# Fitting a nanobody to a DUF2591 protein

The surface this nanobody covers combines an exposed strand, a partly hydrophobic helix and several charged loop residues. It belongs to a DUF2591 domain-containing protein from Burkholderiaceae. All structures and binding outcomes here are computed predictions, not measurements.

Target sequence: MRVEFVSGILLDYWVARASGIEFKTAREAALALDGQMAPCIFKTAQGTLRIAREDVISAWRPSSDWTIGGDIIGRERIGIIPAGIDWKAYATGDMDATSYGVDPLIAAMRAFVVSKFGKEVPDENIFIQGL

Starting nanobody: QVQLQESGGGLVQPGGSLRLSCAASGRISRILASSWFRQAPGKEREFVATAERGTGQTFYADSVQGRFTVSRDNAKNTVYLQMNSLKPEDTAVYYCAILTEITGDLWRKYWGQGTQVTVSS

Predicted starting complex, target first:
Amino acid sequence: MRVEFVSGILLDYWVARASGIEFKTAREAALALDGQMAPCIFKTAQGTLRIAREDVISAWRPSSDWTIGGDIIGRERIGIIPAGIDWKAYATGDMDATSYGVDPLIAAMRAFVVSKFGKEVPDENIFIQGL
Amino acid sequence: QVQLQESGGGLVQPGGSLRLSCAASGRISRILASSWFRQAPGKEREFVATAERGTGQTFYADSVQGRFTVSRDNAKNTVYLQMNSLKPEDTAVYYCAILTEITGDLWRKYWGQGTQVTVSS
């Protein structure tokens, strides 16, 4: 699957993987939530992603929520510039990466994923995993 | 902001029964799940049981399945753990925890201070 075409919940999933955050079932995340575990993400019955961190569970939407994605942009020092009607982003990780998106947050999150995994990621069906 | 108080612990003989209670007080948002954990001396804290509000489902650790029953009284914001056929290996400090919905996007877990259960002859 080419990262340049990944969006929505699947992009958010791969952003978590690029951050070193594990995917678990909703029950595993809720039961393990005690402030000592490493952060994890899970899918709710409603089909949304959540992150369990310390004693809190919250939404995980880095490609559509600037409060989440902005922290990643700052931490990873992702560059973003206009590119015609789209946006181009630059990330440095395991490899230097560029990617594009219809808005700056999508471009940045794609570049971040590419910087960790390259331009292609496995075809994982997260709708079957868990519960 | 939320306070949990466990009660009902004590000393009991093997084969005996105890009923633990956990009352929640303070500014209590919607409770999504109520759970019990335990920690024996020198061991890590382990899951015991949970009751989910939405599904009404209960889940138990293999070690207590069939002996322990978790239940809730939503009107009193209280969760219970009925412990039957108690064994020495059930000796631990028992903690309750609740998972609350602060907002649709934000959930927080709160913990009690624990109550001692000792099973010995």
């Amino acid at each position: 699957m080419r990262v340049e075409f990944v969006s929505g919940i699947l992009l958010d999933y791969w952003v978590a993987r690029a951050s070193g955050i594990e995917f678990k079932t909703a029950r595993e995340a809720a039961l393990a939530l005690d402030g000592q575990m490493a952060p994890c993400i899970f899918k709710t019955a409603q089909g949304t992603l959540r992150i369990a961190r310390e004693d809190v569970i919250s939404a995980w939407r880095p490609s559509s929520d600037w409060t989440i994605g902005g922290d990643i942009i700052g931490r990873e020092r992702i560059g973003i510039i206009p590119a015609g009607i789209d946006w181009k982003a630059y990330a440095t990780g395991d490899m230097d990466a560029t990617s594009y998106g219809v808005d700056p947050l999508i471009a940045a999150m794609r570049a971040f994923v590419v910087s960790k995994f390259g331009k292609e990621v496995p075809d994982e069906n997260i709708f079957i995993q868990g519960l | 902001q939320v306070q949990l108080q466990e009660s009902g612990g004590g000393l009991v003989q093997p084969g005996g029964s105890l009923r633990l209670s956990c009352a929640a007080s303070g500014r209590i948002s919607r409770i999504l799940a109520s759970s019990w954990f335990r920690q024996a001396p020198g061991k890590e804290r382990e899951f015991v049981a949970t009751a989910e509000r939405g599904t009404g489902q209960t889940f138990y650790a293999d070690s207590v399945q069939g002996r322990f029953t978790v239940s809730r009284d939503n009107a009193k914001n209280t969760v219970y753990l009925q412990m039957n056929s108690l064994k020495p290996e059930d000796t631990a400090v028992y903690y309750c925890a609740i998972l609350t919905e602060i907002t649709g996007d934000l959930w927080r877990k709160y913990w009690g201070q624990g109550t001692q259960v000792t099973v010995s002859s």

Residues are numbered sequentially along each chain, not by an antibody scheme. The binder's third recognition loop, CDR3, pairs its backbone with target D55, I57 and A59, while binder F37, F47 and T50 cover target L31 on the helix. Each variant is compared with the parent sequence, meaning the best design so far.

## CDR2 and the strand-pairing stretch of CDR3

Is the E52Q variant worth pursuing? Not for binding, which is predicted to stay about the same, so the parent sequence stands. The change removes a negative charge from CDR2, but neither side chain steadily touches the target. Contacts shift elsewhere with little net effect: binder R108 loses its salt bridge to target D55, for example, while binder W111 gains a hydrogen bond to it.

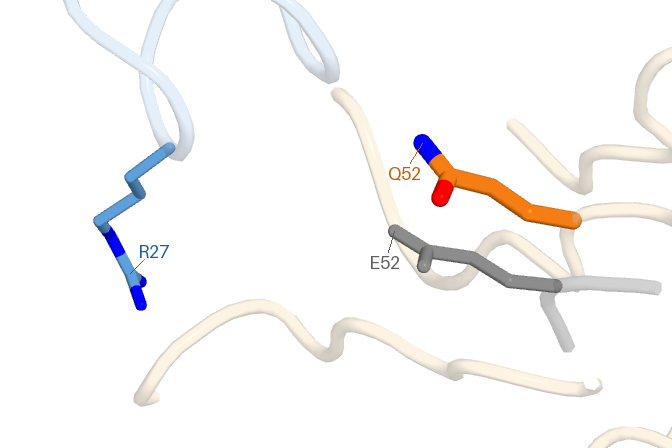
E52Q is shown with the old side chain in gray, the new one in orange and target R27 in blue. Throughout, dashed lines are the polar contacts of just the one model drawn; some don't hold up in repeat predictions, and the text doesn't count them.

Is L106I bad news for binding? No, predicted binding rises, and the change joins the parent sequence. The leucine rests against target V56, whereas the isoleucine only grazes target R50, V56 and I57. Next door, binder D105 gains a backbone hydrogen bond to target R50. Isoleucine branches at its beta carbon, which favors an extended backbone, so the benefit may come from shaping CDR3 for strand pairing.

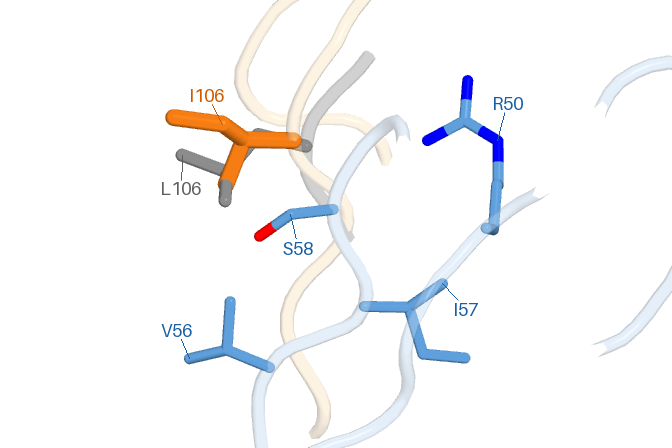
L106I is shown with target R50, V56, I57 and S58.

How do L99I and I106F alter recognition of the target? Predicted recognition worsens sharply, and both are dropped. In the parent sequence, binder L99 lies against target I57, and binder I106 skims the strand. The variant cannot be placed reliably on the target, so its contacts cannot tell us whether the altered branching or the bulky ring is responsible.

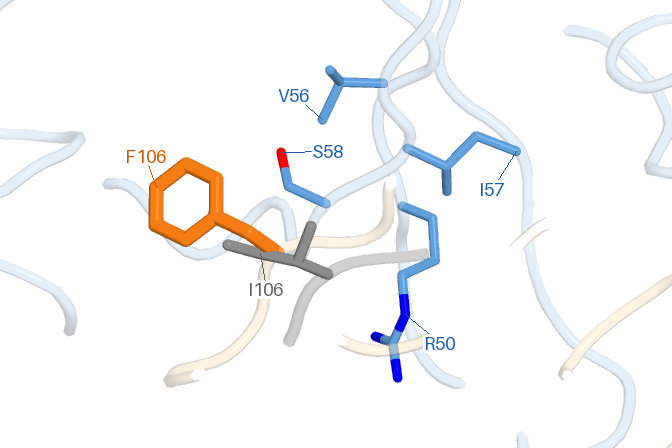
I106F is shown with target R50, V56, I57 and S58.

Is the variant with L99I and D105N worth pursuing? No, it is predicted to bind far worse, with no dependable binding geometry. Binder D105 pairs with the backbone of target A59 and forms a salt bridge with target R61, which neutral asparagine cannot reproduce. That is a plausible cost, but L99I is present again and could also explain the loss.

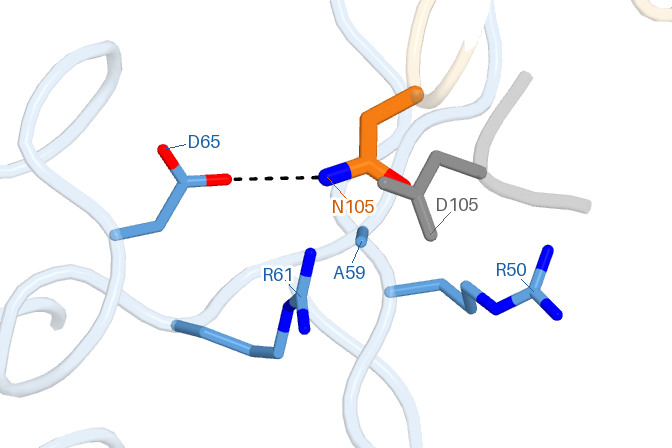
D105N is shown with target R50, A59, R61 and D65.

Are L99N, D105E, I106L and W107T bad news for binding? Yes, predicted binding suffers greatly, and the variant's position on the target is uncertain. Binder L99 and W107 both cover target I57 in the parent sequence, and asparagine and threonine offer less hydrophobic surface. Glutamate keeps the charge at 105 but lengthens its reach, and I106L undoes an earlier gain. Any of these could contribute.

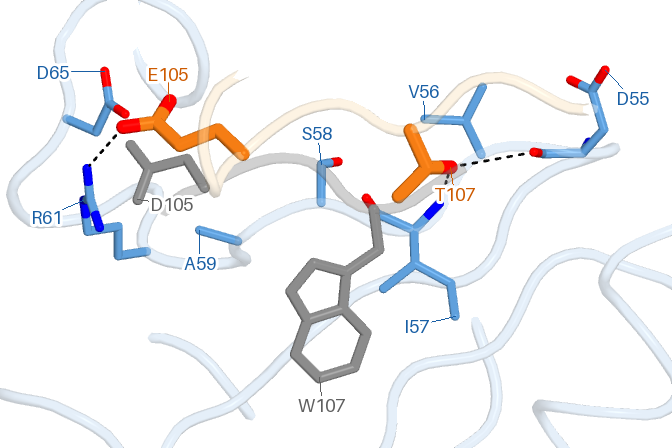
D105E and W107T are shown with target D55 through A59, R61 and D65.

## The helix face and the surrounding loops

How do A33L and K109W alter recognition? Predicted recognition improves, and both enter the parent sequence. In CDR1, the new leucine brushes target A30, where alanine makes no lasting contact. In CDR3, tryptophan gives up lysine's hydrogen bond to the target A30 backbone, but keeps the packing against target L33 and D55 and the backbone pairing with D55. Binder F37 loses contact with target L31. The broad ring may suit the space between helix and strand, though neither change is tested alone.

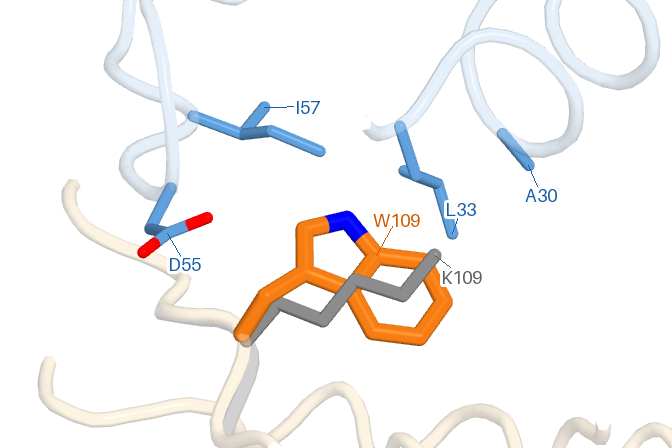
K109W is shown with target A30, L33, D55 and I57.

Is a variant carrying E52K, F59Y, D105N and W107Y worth pursuing? No, its computed binding is much weaker, and no trustworthy complex emerges. In the parent sequence, binder F59 leans on target R27, and binder W107 spans target F42, R50 and I57. A smaller ring at 107 and the missing charge at 105 are reasonable suspects, but the added hydroxyl at 59 and reversed charge at 52 cannot be cleared.

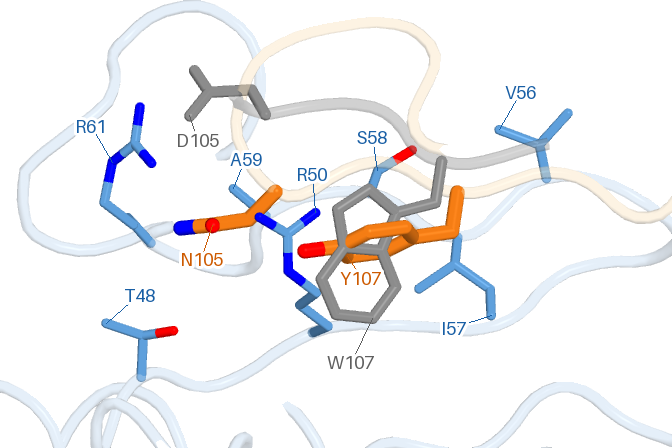
W107Y and D105N are laid onto the earlier design's pose, with target residues including R50, I57, A59 and R61.

Are F59Y and D105I bad news for binding? Yes, predicted binding falls steeply, again without a reliable placement. Isoleucine cannot form the salt bridge to target R61, and tyrosine adds a hydroxyl to the ring that meets target R27. The lost charge is an appealing explanation, but the effects cannot be separated.

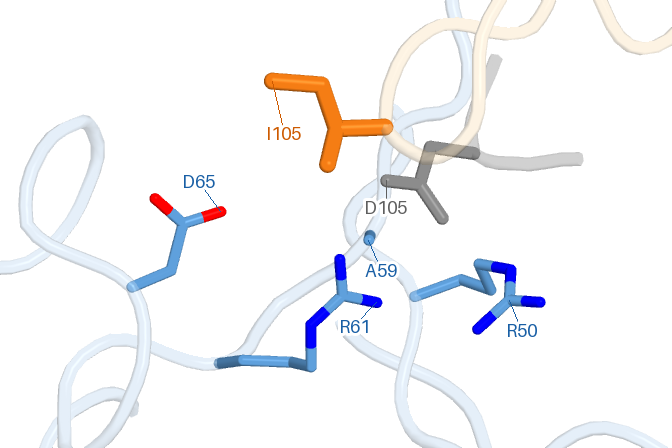
D105I is shown with target R50, A59, R61 and D65.

How do R53V, G54K, T100I and I102L alter recognition? It improves in the prediction, and all four are carried forward. None of these CDR2 and CDR3 positions steadily touches the target, before or after. The only new feature is that binder E44 sits near the similarly charged target D34, so the contacts do not explain the gain. An effect on loop shape is possible.

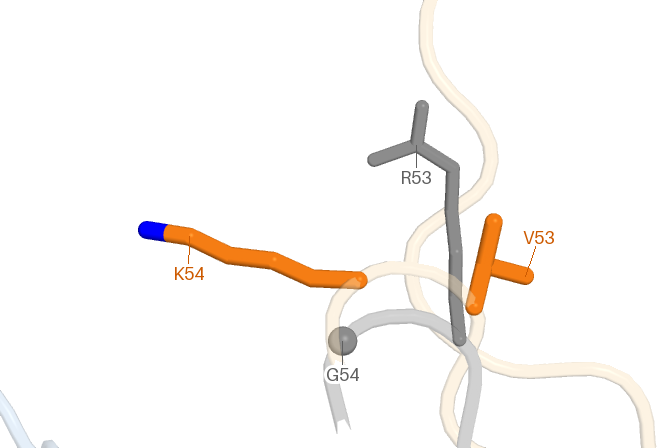
R53V and G54K are shown with no target residue close enough to draw.

Is the variant with F59A and R108V worth pursuing? No, it is expected to bind far worse. Alanine loses the ring's contact with target R27. Binder R108 lies against target V56, while its valine replacement only grazes target D55. Both changes shorten a contacting side chain, so lost packing at either site may be the cause.

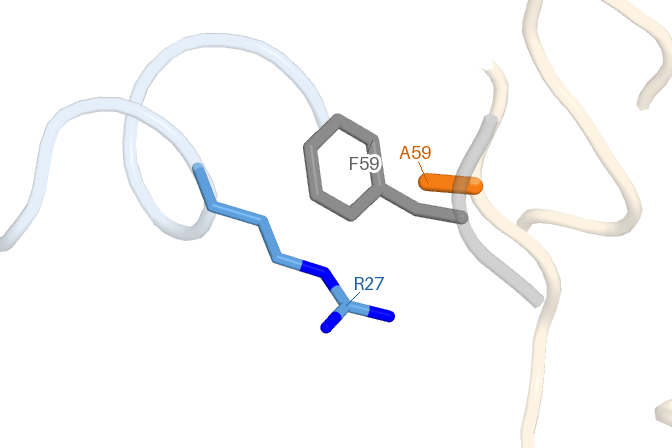
F59A is shown with target R27.

## Along the target strand

Is I106V bad news for binding? No, the news is neutral: predicted binding is about the same, and the parent sequence keeps isoleucine. Valine makes similarly light contact with target R50, V56 and I57, and also brushes S58. It too is beta-branched, which fits the idea that backbone preference matters more here than packing.

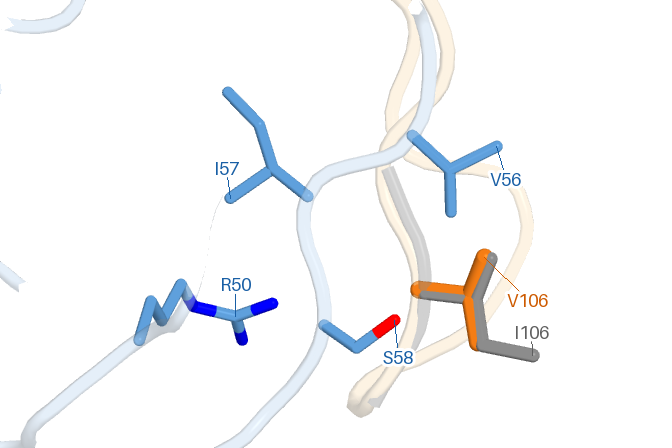
I106V is shown with target R50, V56, I57 and S58.

How do F59V, G104P, I106V and W107M alter recognition? Modelled recognition becomes much worse, although most contacts survive. Binder V59 still meets target R27, and binder P104 keeps the backbone hydrogen bond to target R50. Methionine holds on to target R50 and I57 but lacks tryptophan's contact with target F42. Since I106V alone is neutral, suspicion falls on the lost aromatic rings or the rigid proline.

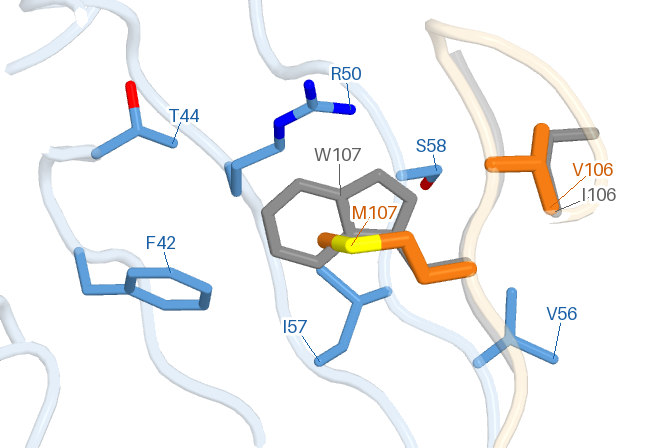
W107M and I106V are shown with target F42, T44, R50 and V56 through S58.

Is the variant with L99V and W109L worth pursuing? No, predicted binding is far weaker. Valine still touches target I57, and leucine keeps tryptophan's contacts with target L33 and D55. Among other shifts, binder R108 gains a salt bridge to target D55, while binder W111 loses its hydrogen bond there. The smaller side chains may reach the same partners yet fill the space less well.

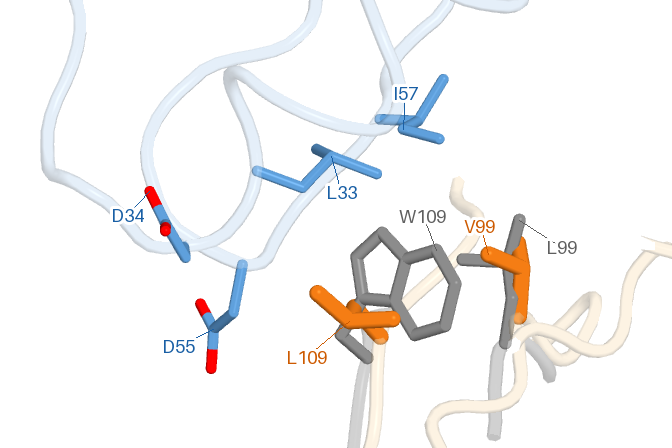
W109L and L99V are shown with target L33, D34, D55 and I57.

Are L33A, V53R, L102I and W109K bad news for binding? Yes, restoring these starting residues costs a great deal of predicted binding. Binder position 33 loses its light touch on target A30, while 53 and 102 remain out of contact. Lysine recovers its hydrogen bond to the target A30 backbone, but binder F37 and R45 lose their packing against target L33 and D34, respectively. The four parent residues appear valuable as a group, though their shares are unknown.

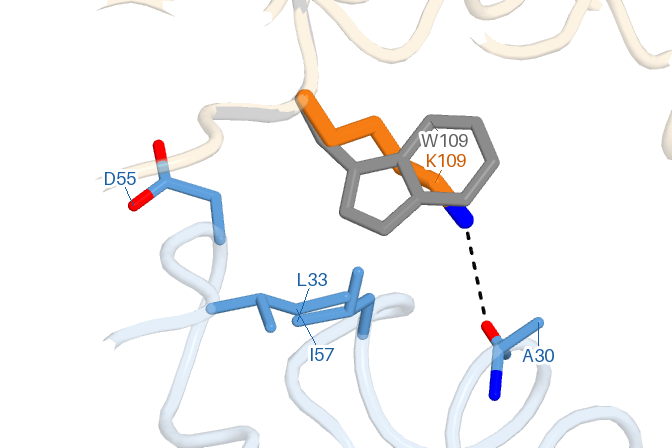
W109K is shown with target A30, L33, D55 and I57.

How does I106P alter recognition? Predicted recognition worsens, so isoleucine stays. Proline skims the target strand much as isoleucine does, but binder G104 loses its backbone hydrogen bond to target R50, even as binder D105 gains a salt bridge to that arginine. Proline's ring restricts the backbone and may distort the extended stretch.

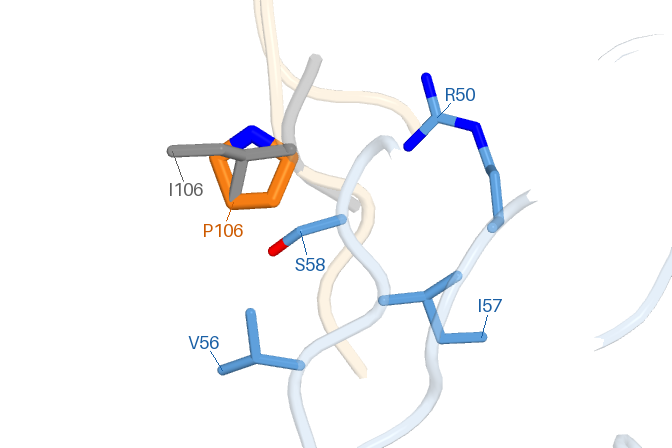
I106P is shown with target R50, V56, I57 and S58.

## The whole interface

The best design carries A33L, R53V, G54K, T100I, I102L, L106I and K109W. It is predicted to bind far better than the starting nanobody, with a confidently modelled interface.

Final sequence: QVQLQESGGGLVQPGGSLRLSCAASGRISRILLSSWFRQAPGKEREFVATAEVKTGQTFYADSVQGRFTVSRDNAKNTVYLQMNSLKPEDTAVYYCAILIELTGDIWRWYWGQGTQVTVSS

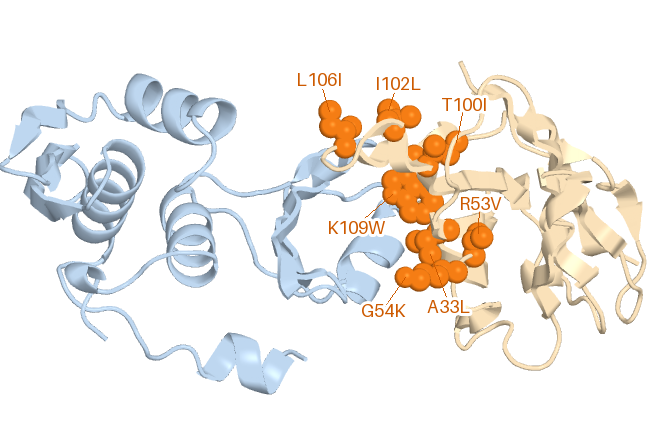
The final complex shows the target in pale blue and the binder in pale orange, with side chains that differ from the start as orange spheres.

The predictions favor a CDR3 that runs along the target strand, pairing its backbone through binder positions 105, 107 and 109. The clearest side-chain preference is at 106, where beta-branched isoleucine or valine is favored over leucine or proline.

Other preferences are inferred from combined changes: aspartate at 105 for target R61, leucine at 99 for target I57, tryptophan at 107 across target F42, R50 and I57, and arginine at 108 along target V56. Toward the helix, the predictions favor tryptophan at 109 together with leucine at 33, and phenylalanine at 59 against target R27. Binder framework residues F37, F47 and W111, never varied, cover target L31 and L33.

Shrinking the contacting side chains or replacing binder D105 accompanies large predicted losses and is best avoided, whereas loop positions outside the contact surface can leave room for improvement.